# Designing a minibinder against a DUF6933 domain-containing protein

The surface this binder covers, on a DUF6933 domain-containing protein from Actinomycetes, is mostly helical. One target helix presents E113, R116, L117, I120 and H121, mixing charges with hydrophobic side chains. Nearby lie E132 and W136, followed by a stretch running through A139, P141 and Y146 to V150 and R154.

All structures and binding changes described here come from a computational model, and none has been observed experimentally.

Target sequence: MLIVRATKKLLRLAGPSTTRDDDRGTTLLGPWYATVLFWRPRAALLVNETTLLPVLLPLAPAATLTSRIAEQISTALTVYQAPVSFVDQERQHMQTAQLGGTANRSVVGVMTEFTRLAEIHHHDDSTVDLVELSAWLAATPCSPLYSRNVSPDRELIARLEAITT

Starting binder sequence: SEEAERKLREADEILREYREKVRRGEKPDTPEAIYRLMEIVYELAGKNRKDKEGLRRIIEALRATVEETGSPSLEYFLDFLERLLERL

Folding the sequences together gives this model.
Amino acid sequence: MLIVRATKKLLRLAGPSTTRDDDRGTTLLGPWYATVLFWRPRAALLVNETTLLPVLLPLAPAATLTSRIAEQISTALTVYQAPVSFVDQERQHMQTAQLGGTANRSVVGVMTEFTRLAEIHHHDDSTVDLVELSAWLAATPCSPLYSRNVSPDRELIARLEAITT
Amino acid sequence: SEEAERKLREADEILREYREKVRRGEKPDTPEAIYRLMEIVYELAGKNRKDKEGLRRIIEALRATVEETGSPSLEYFLDFLERLLERL
Repeated sequence: MLIVRATKKLLRLAGPSTTRDDDRGTTLLGPWYATVLFWRPRAALLVNETTLLPVLLPLAPAATLTSRIAEQISTALTVYQAPVSFVDQERQHMQTAQLGGTANRSVVGVMTEFTRLAEIHHHDDSTVDLVELSAWLAATPCSPLYSRNVSPDRELIARLEAITT
Repeated sequence: SEEAERKLREADEILREYREKVRRGEKPDTPEAIYRLMEIVYELAGKNRKDKEGLRRIIEALRATVEETGSPSLEYFLDFLERLLERL
């Protein structure tokens, strides 16, 4: 089960919270935090609790958001060359998804930092490639990681390497 | 602007303190230095403010500090600031 820990502003658009603050679901990377960016069109920003990996996708239509989140996460893991067995296990866990409220202040702080950086791109480009922007953000120094792998993409890669060794 | 120059002097001071700690054989707080520098960067490159020259000056001072200290984390931060400058 995928837990999506959404900000209040995203919950107003995507639906009410249906899970407890302590529910981590079953995904190997744990919960994903989510917020809305009020761009035109609106975007969703996701941040993984374990790796701080960011993923951007279109917000609309809200009825399909959770299934499209699962697809985008699976695609991102494939891009970072996660083992096929790992991706398949995450896909199985993400067949069901639930929305919750945010609980981890450190992850919410990272979402705020990524929002500020993403606004720089949006301001300079009237057309934003969300896949390219997600990769750019993933390579960004992230404050909880400064003493470790520095960026979310390196944190993910290191975690995946630890699994295979 | 005067505000931008004040922020640039603040960045220079952060980096000077960093270099002095390394010269004394002390372990600098690299995460804290990166955090303080990022706050300045957000003020120079934030919403509706695209101070390319200010960011270039921080990059130049940071490059000199990386060359003196050999810090891998500051070098990664330098690479990030160079990529950020390309997007301004």

The 88-residue binder meets the target mainly through its helices 2 and 4. Residues numbered above 100 always belong to the target, and the rest to the binder. Each mutant is made from and compared with the reference, meaning the best design so far, initially the starting sequence.

## Helix 4 at W136

L84->R gives a predicted loss, so the starting design remains the reference. The leucine, on binder helix 4, rests against the target's W136, while the arginine mutant has no reliable placement on the target. A charged group is probably a poor substitute for a compact hydrophobic side chain against this indole ring.

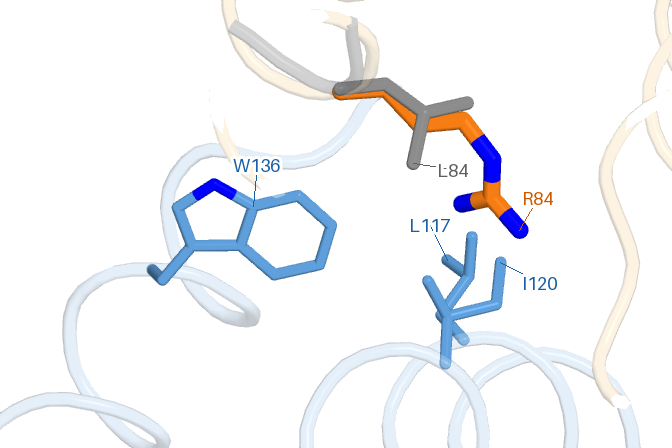
L84->R laid onto the reference pose near L117, I120 and W136, with the old side chain gray, the new one orange and target residues blue. Only one of the repeated predictions is pictured each time, with dashes for its possible hydrogen bonds; the discussion ignores those that don't recur across predictions.

## Helix 2 at E113 and R116

Y42->M scores far above the starting design and becomes the reference. Tyrosine and methionine both lie against the target's R116 and L117 from this position on helix 2, so the contact changes are elsewhere. Binder Y35 now meets Y146 and K47 forms a salt bridge with E119, while F80 loses touch with L117. Replacing a rigid ring with a flexible chain may let the whole helix settle more comfortably.

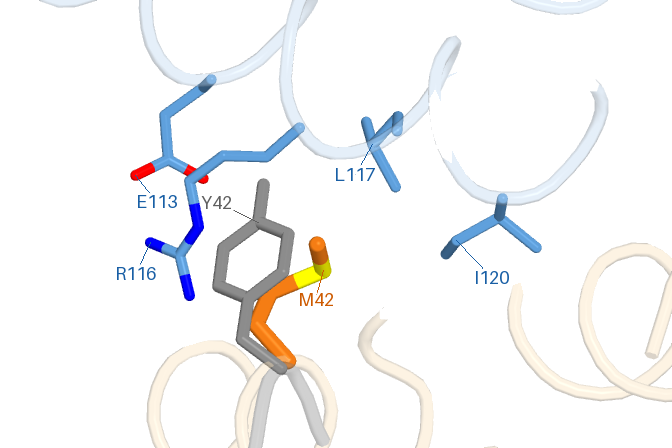
Y42->M beside target residues E113, R116, L117 and I120.

With M42->R, computed binding goes up, and the arginine is carried forward. It gives up methionine's contact with L117, keeps R116, and reaches the target's E113 to form a salt bridge. That pairing plausibly helps offset the nearby positive charge of R116.

The rest of the interface adjusts too. The backbone of binder A45 hydrogen-bonds to R116, F80 regains L117, and R83 leans on W136. Meanwhile, Y76 loses its contact with P141 and its hydrogen bonds to S151 and the A139 backbone.

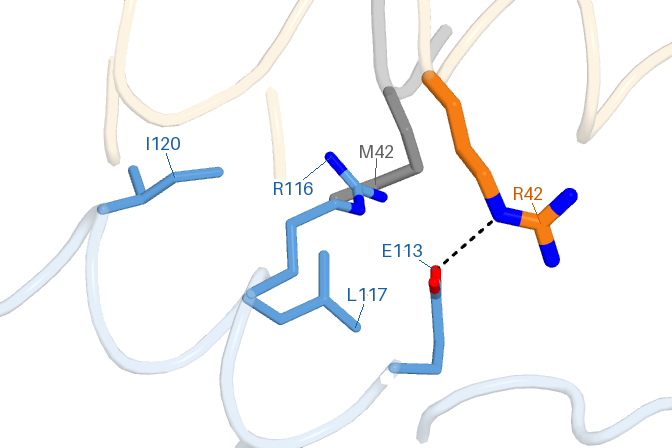
M42->R with target residues E113, R116, L117 and I120.

## Helix 4 at V150 and R154

Y76->F brings a large predicted loss. In the reference, this helix 4 tyrosine sits against the target's V150 and R154, but with phenylalanine the model cannot settle on a binding mode. Only a hydroxyl has been removed. It may suit the polar surroundings, although it makes no hydrogen bond to the target in the reference, so the contacts leave the size of the loss unexplained.

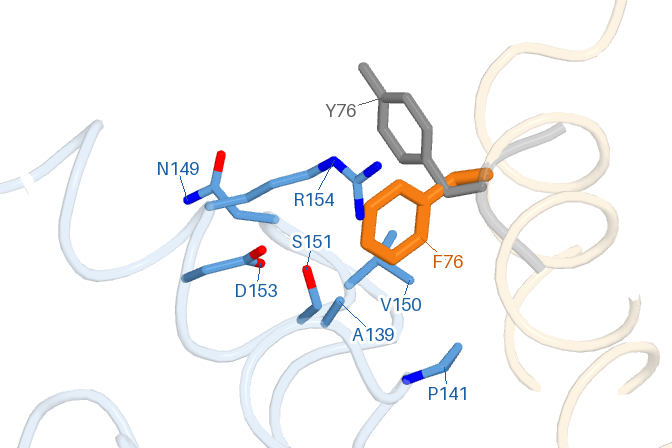
Y76->F laid onto the reference pose among target residues including P141, V150, S151 and R154.

## The binder loop near I120

A45->V is strongly disfavored by the calculation. The loop alanine hydrogen-bonds to the target's R116 through its backbone, whereas valine only grazes R116 and I120. Binder R83 also comes off W136. Valine has the same backbone groups, so its branched side chain probably keeps the loop from taking up the position that the bond requires.

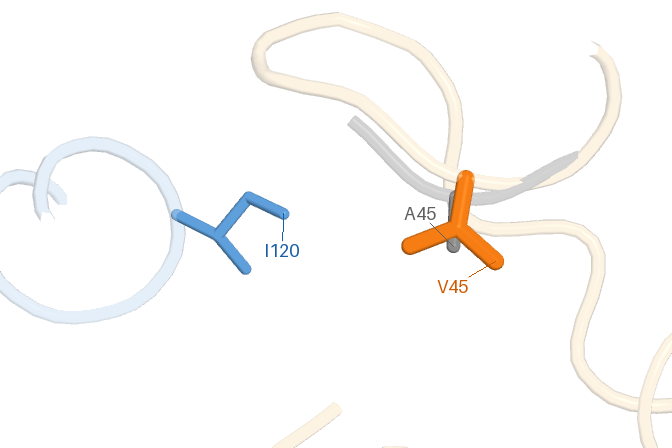
A45->V next to the target's I120.

K50->R scores far below the reference, despite keeping the charge. The loop lysine just brushes the target's I120, and arginine adds only a glancing contact with H123. Elsewhere, binder R42 and A45 lose their contacts with R116, and R83 trades W136 for a hydrogen bond to the A139 backbone. The bulkier group may disturb how the loop and the neighboring helix sit.

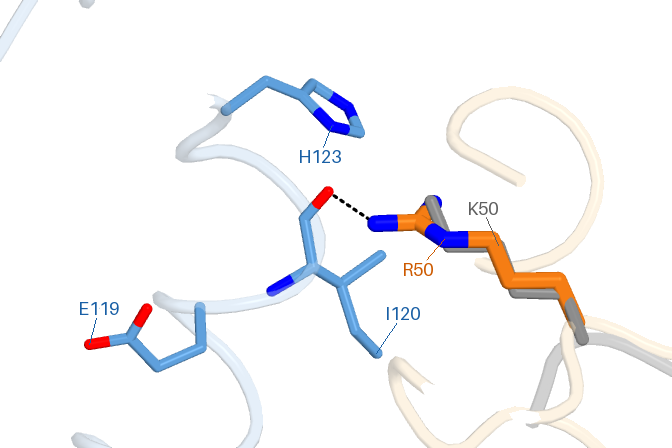
K50->R near target residues E119, I120 and H123.

## Helix 4 at P141

F77->H is predicted to bind much more weakly. Phenylalanine on helix 4 covers the target's P141, a common pairing of an aromatic face with a proline ring. The histidine mutant yields no trustworthy complex, suggesting that a smaller, more polar ring serves this patch poorly.

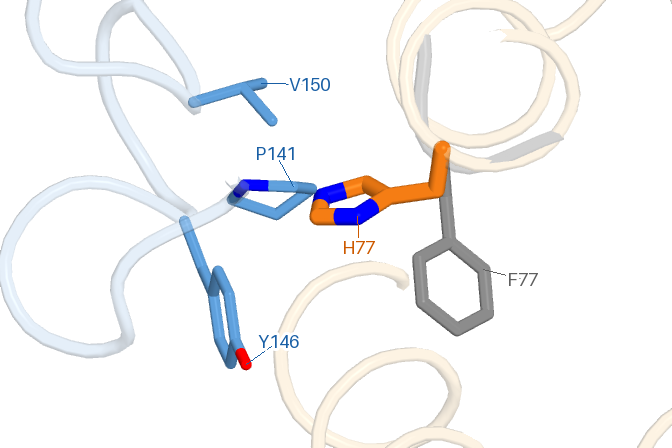
F77->H laid onto the reference pose near the target's P141, Y146 and V150.

## The E113–R116 pair and the H121–E132 edge

Computed binding drops sharply with R42->Q. Arginine lies along the target's E113 and R116 and pairs with the glutamate, while the glutamine mutant cannot be placed with confidence. Shorter and neutral, glutamine cannot form that salt bridge. This may contribute, though methionine is also neutral and supports a modelled complex.

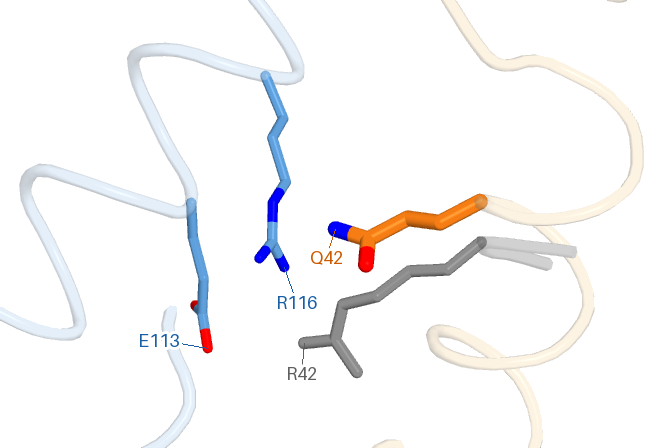
R42->Q beside the target's E113 and R116.

R87->L also comes with a large predicted loss. Near the end of helix 4, the arginine contacts the target's H121 and W136 and forms a salt bridge with E132. With leucine, the binding mode becomes uncertain. A hydrophobic side chain may be unwelcome at this partly polar edge, but this mutant cannot separate that effect from the missing salt bridge.

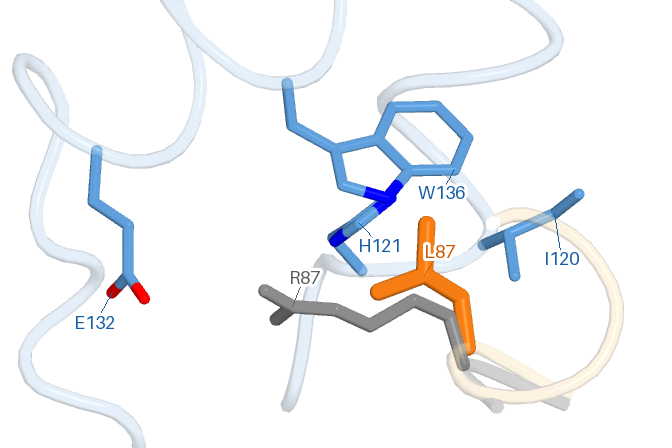
R87->L laid onto the reference pose near target residues I120, H121, E132 and W136.

R42->N scores below the reference, by less than glutamine does. Asparagine replaces arginine's packing and E113 salt bridge with a hydrogen bond to the target's R116. Binder R83 moves from W136 to the A139 backbone, and R87 adds a hydrogen bond to H121. These bonds appear to compensate only in part, and it is unclear why the shorter amide fares better than the longer one.

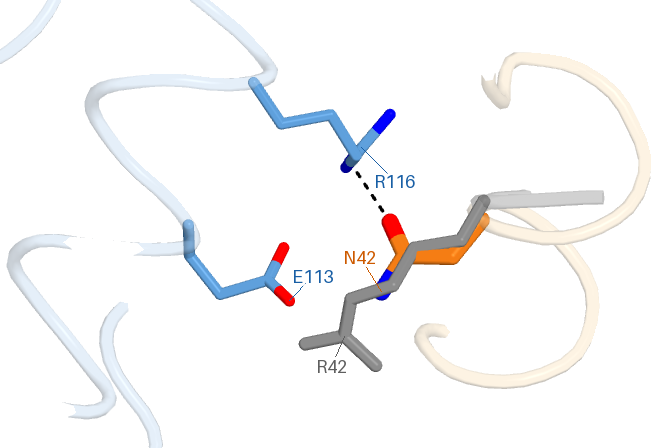
R42->N with the target's E113 and R116.

## The pocket for binder position 76

Y76->G sends computed binding far down. Glycine removes the side chain that lies against the target's V150 and R154, and no dependable pose emerges. Besides emptying the site, it may weaken helix 4, since glycine is a poor helix former.

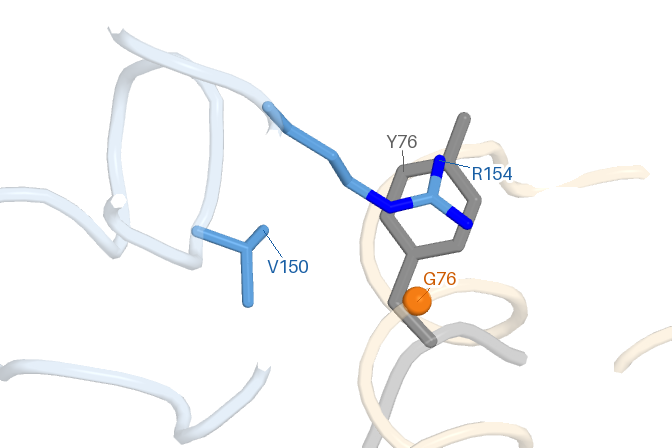
Y76->G beside target residues V150 and R154.

The calculation strongly disfavors Y76->K as well. The binder adopts a different pose, with the lysine against the target's I120 instead of V150 and R154. A positive charge is plausibly a poor neighbor for R154. Taken with phenylalanine and glycine, this suggests that the site prefers the whole tyrosine, both ring and hydroxyl.

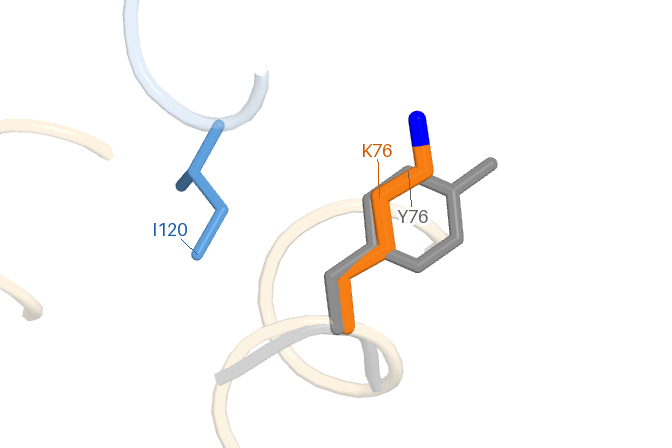
Y76->K near the target's I120, with the old binder laid onto the new pose.

## Helix 2 at Y146 and E113

P31->F is predicted to bind far more weakly. The proline, early in helix 2, fits against the target's Y146 and S147, and the phenylalanine mutant has no convincing docked arrangement. The large ring may crowd this close approach, and the helix may also miss proline's backbone constraint.

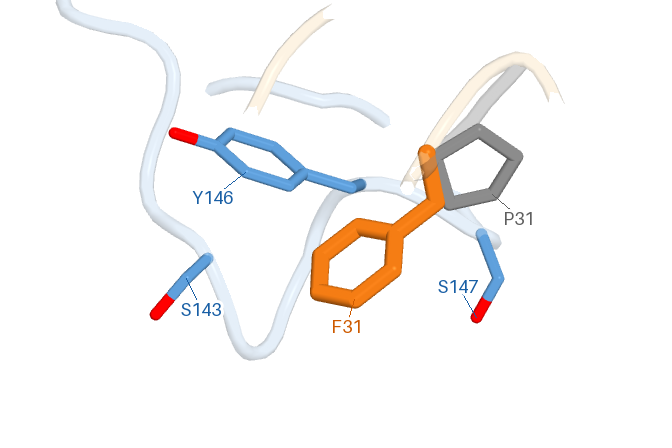
P31->F laid onto the reference pose near target residues S143, Y146 and S147.

R42->K scores well below the reference, a large loss. Lysine keeps the contacts with the target's E113 and R116, including the salt bridge, and the only contact lost elsewhere is that of binder R83 with W136. That hardly accounts for the drop. Arginine's broad, flat guanidinium may fit in a way that lysine's amine cannot, but positive charge alone is evidently not enough in the model.

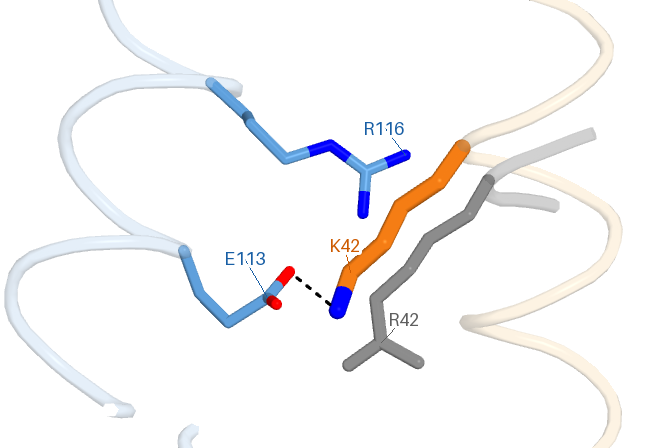
R42->K beside the target's E113 and R116.

I34->M gives a predicted gain and becomes the reference. Both side chains rest on the target's Y146 from helix 2, though the longer, unbranched methionine may mold better to the ring. Across the interface, binder R83 gains a hydrogen bond to the A139 backbone and R87 gains one to H121. Both bonds also appear in the disfavored R42->N mutant, so they do not guarantee an improvement.

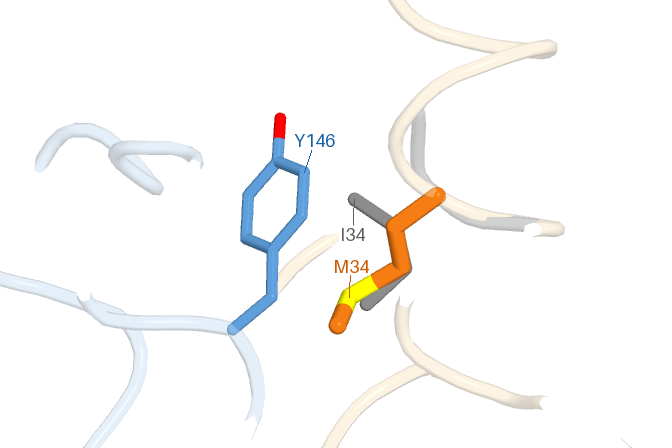
I34->M against the target's Y146.

## The end of helix 4 at H121 and E132

R87->S leaves computed binding about the same, and the reference keeps its arginine. Serine gives up the E132 salt bridge and the H121 hydrogen bond, making only faint contact with the target's I120, H121 and W136. Those polar bonds therefore seem dispensable. The earlier loss with leucine more likely reflects its hydrophobicity or shape, although that mutant comes from a reference without M34.

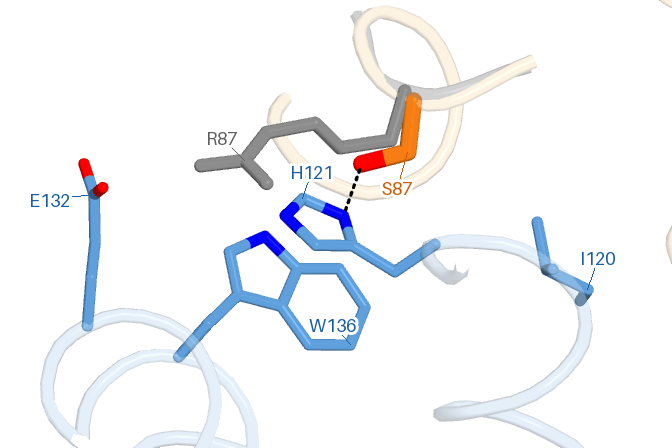
R87->S near target residues I120, H121, E132 and W136.

## What the target wants from a binder

The best design overall is I34->M/Y42->R relative to the start, with position 42 reached by way of methionine. It scores far above the starting design in predicted binding, and its interface is modelled with confidence.

Final binder sequence: SEEAERKLREADEILREYREKVRRGEKPDTPEAMYRLMEIVRELAGKNRKDKEGLRRIIEALRATVEETGSPSLEYFLDFLERLLERL

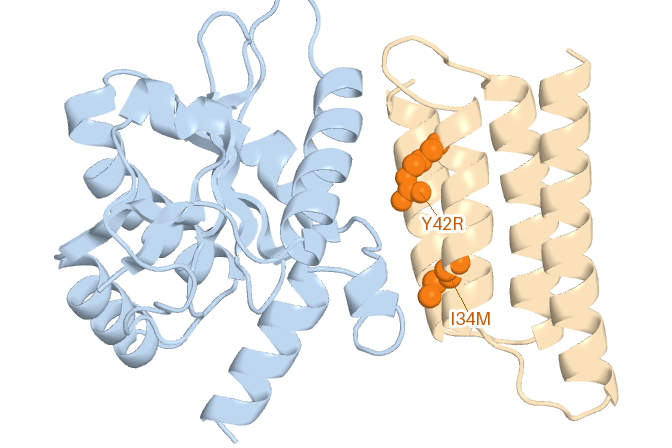
The whole final complex, with the target pale blue, the binder pale orange, and the side chains changed from the start, M34 and R42, as orange spheres.

On binder helix 2, the predictions favor a compact proline at 31 and a flexible hydrophobic methionine at 34, both against the target's Y146. At 42 they favor arginine, lying along E113 and R116. In the following loop, they prefer a small alanine at 45, with its backbone bonded to R116, and lysine over arginine at 50.

On helix 4, they favor tyrosine at 76 against V150 and R154, phenylalanine at 77 over P141, and leucine at 84 on W136. F80 sits among L117, W136, T140 and P141, although no edit tests it. Position 87 accepts either arginine or serine, both polar.

The calculations argue against extra bulk at 31 or 45, a positive charge at 76 or 84, histidine at 77, and leucine at 87. They also warn against trusting a swap because it looks conservative: lysine for R42, arginine for K50 and phenylalanine for Y76 each bring a large predicted loss.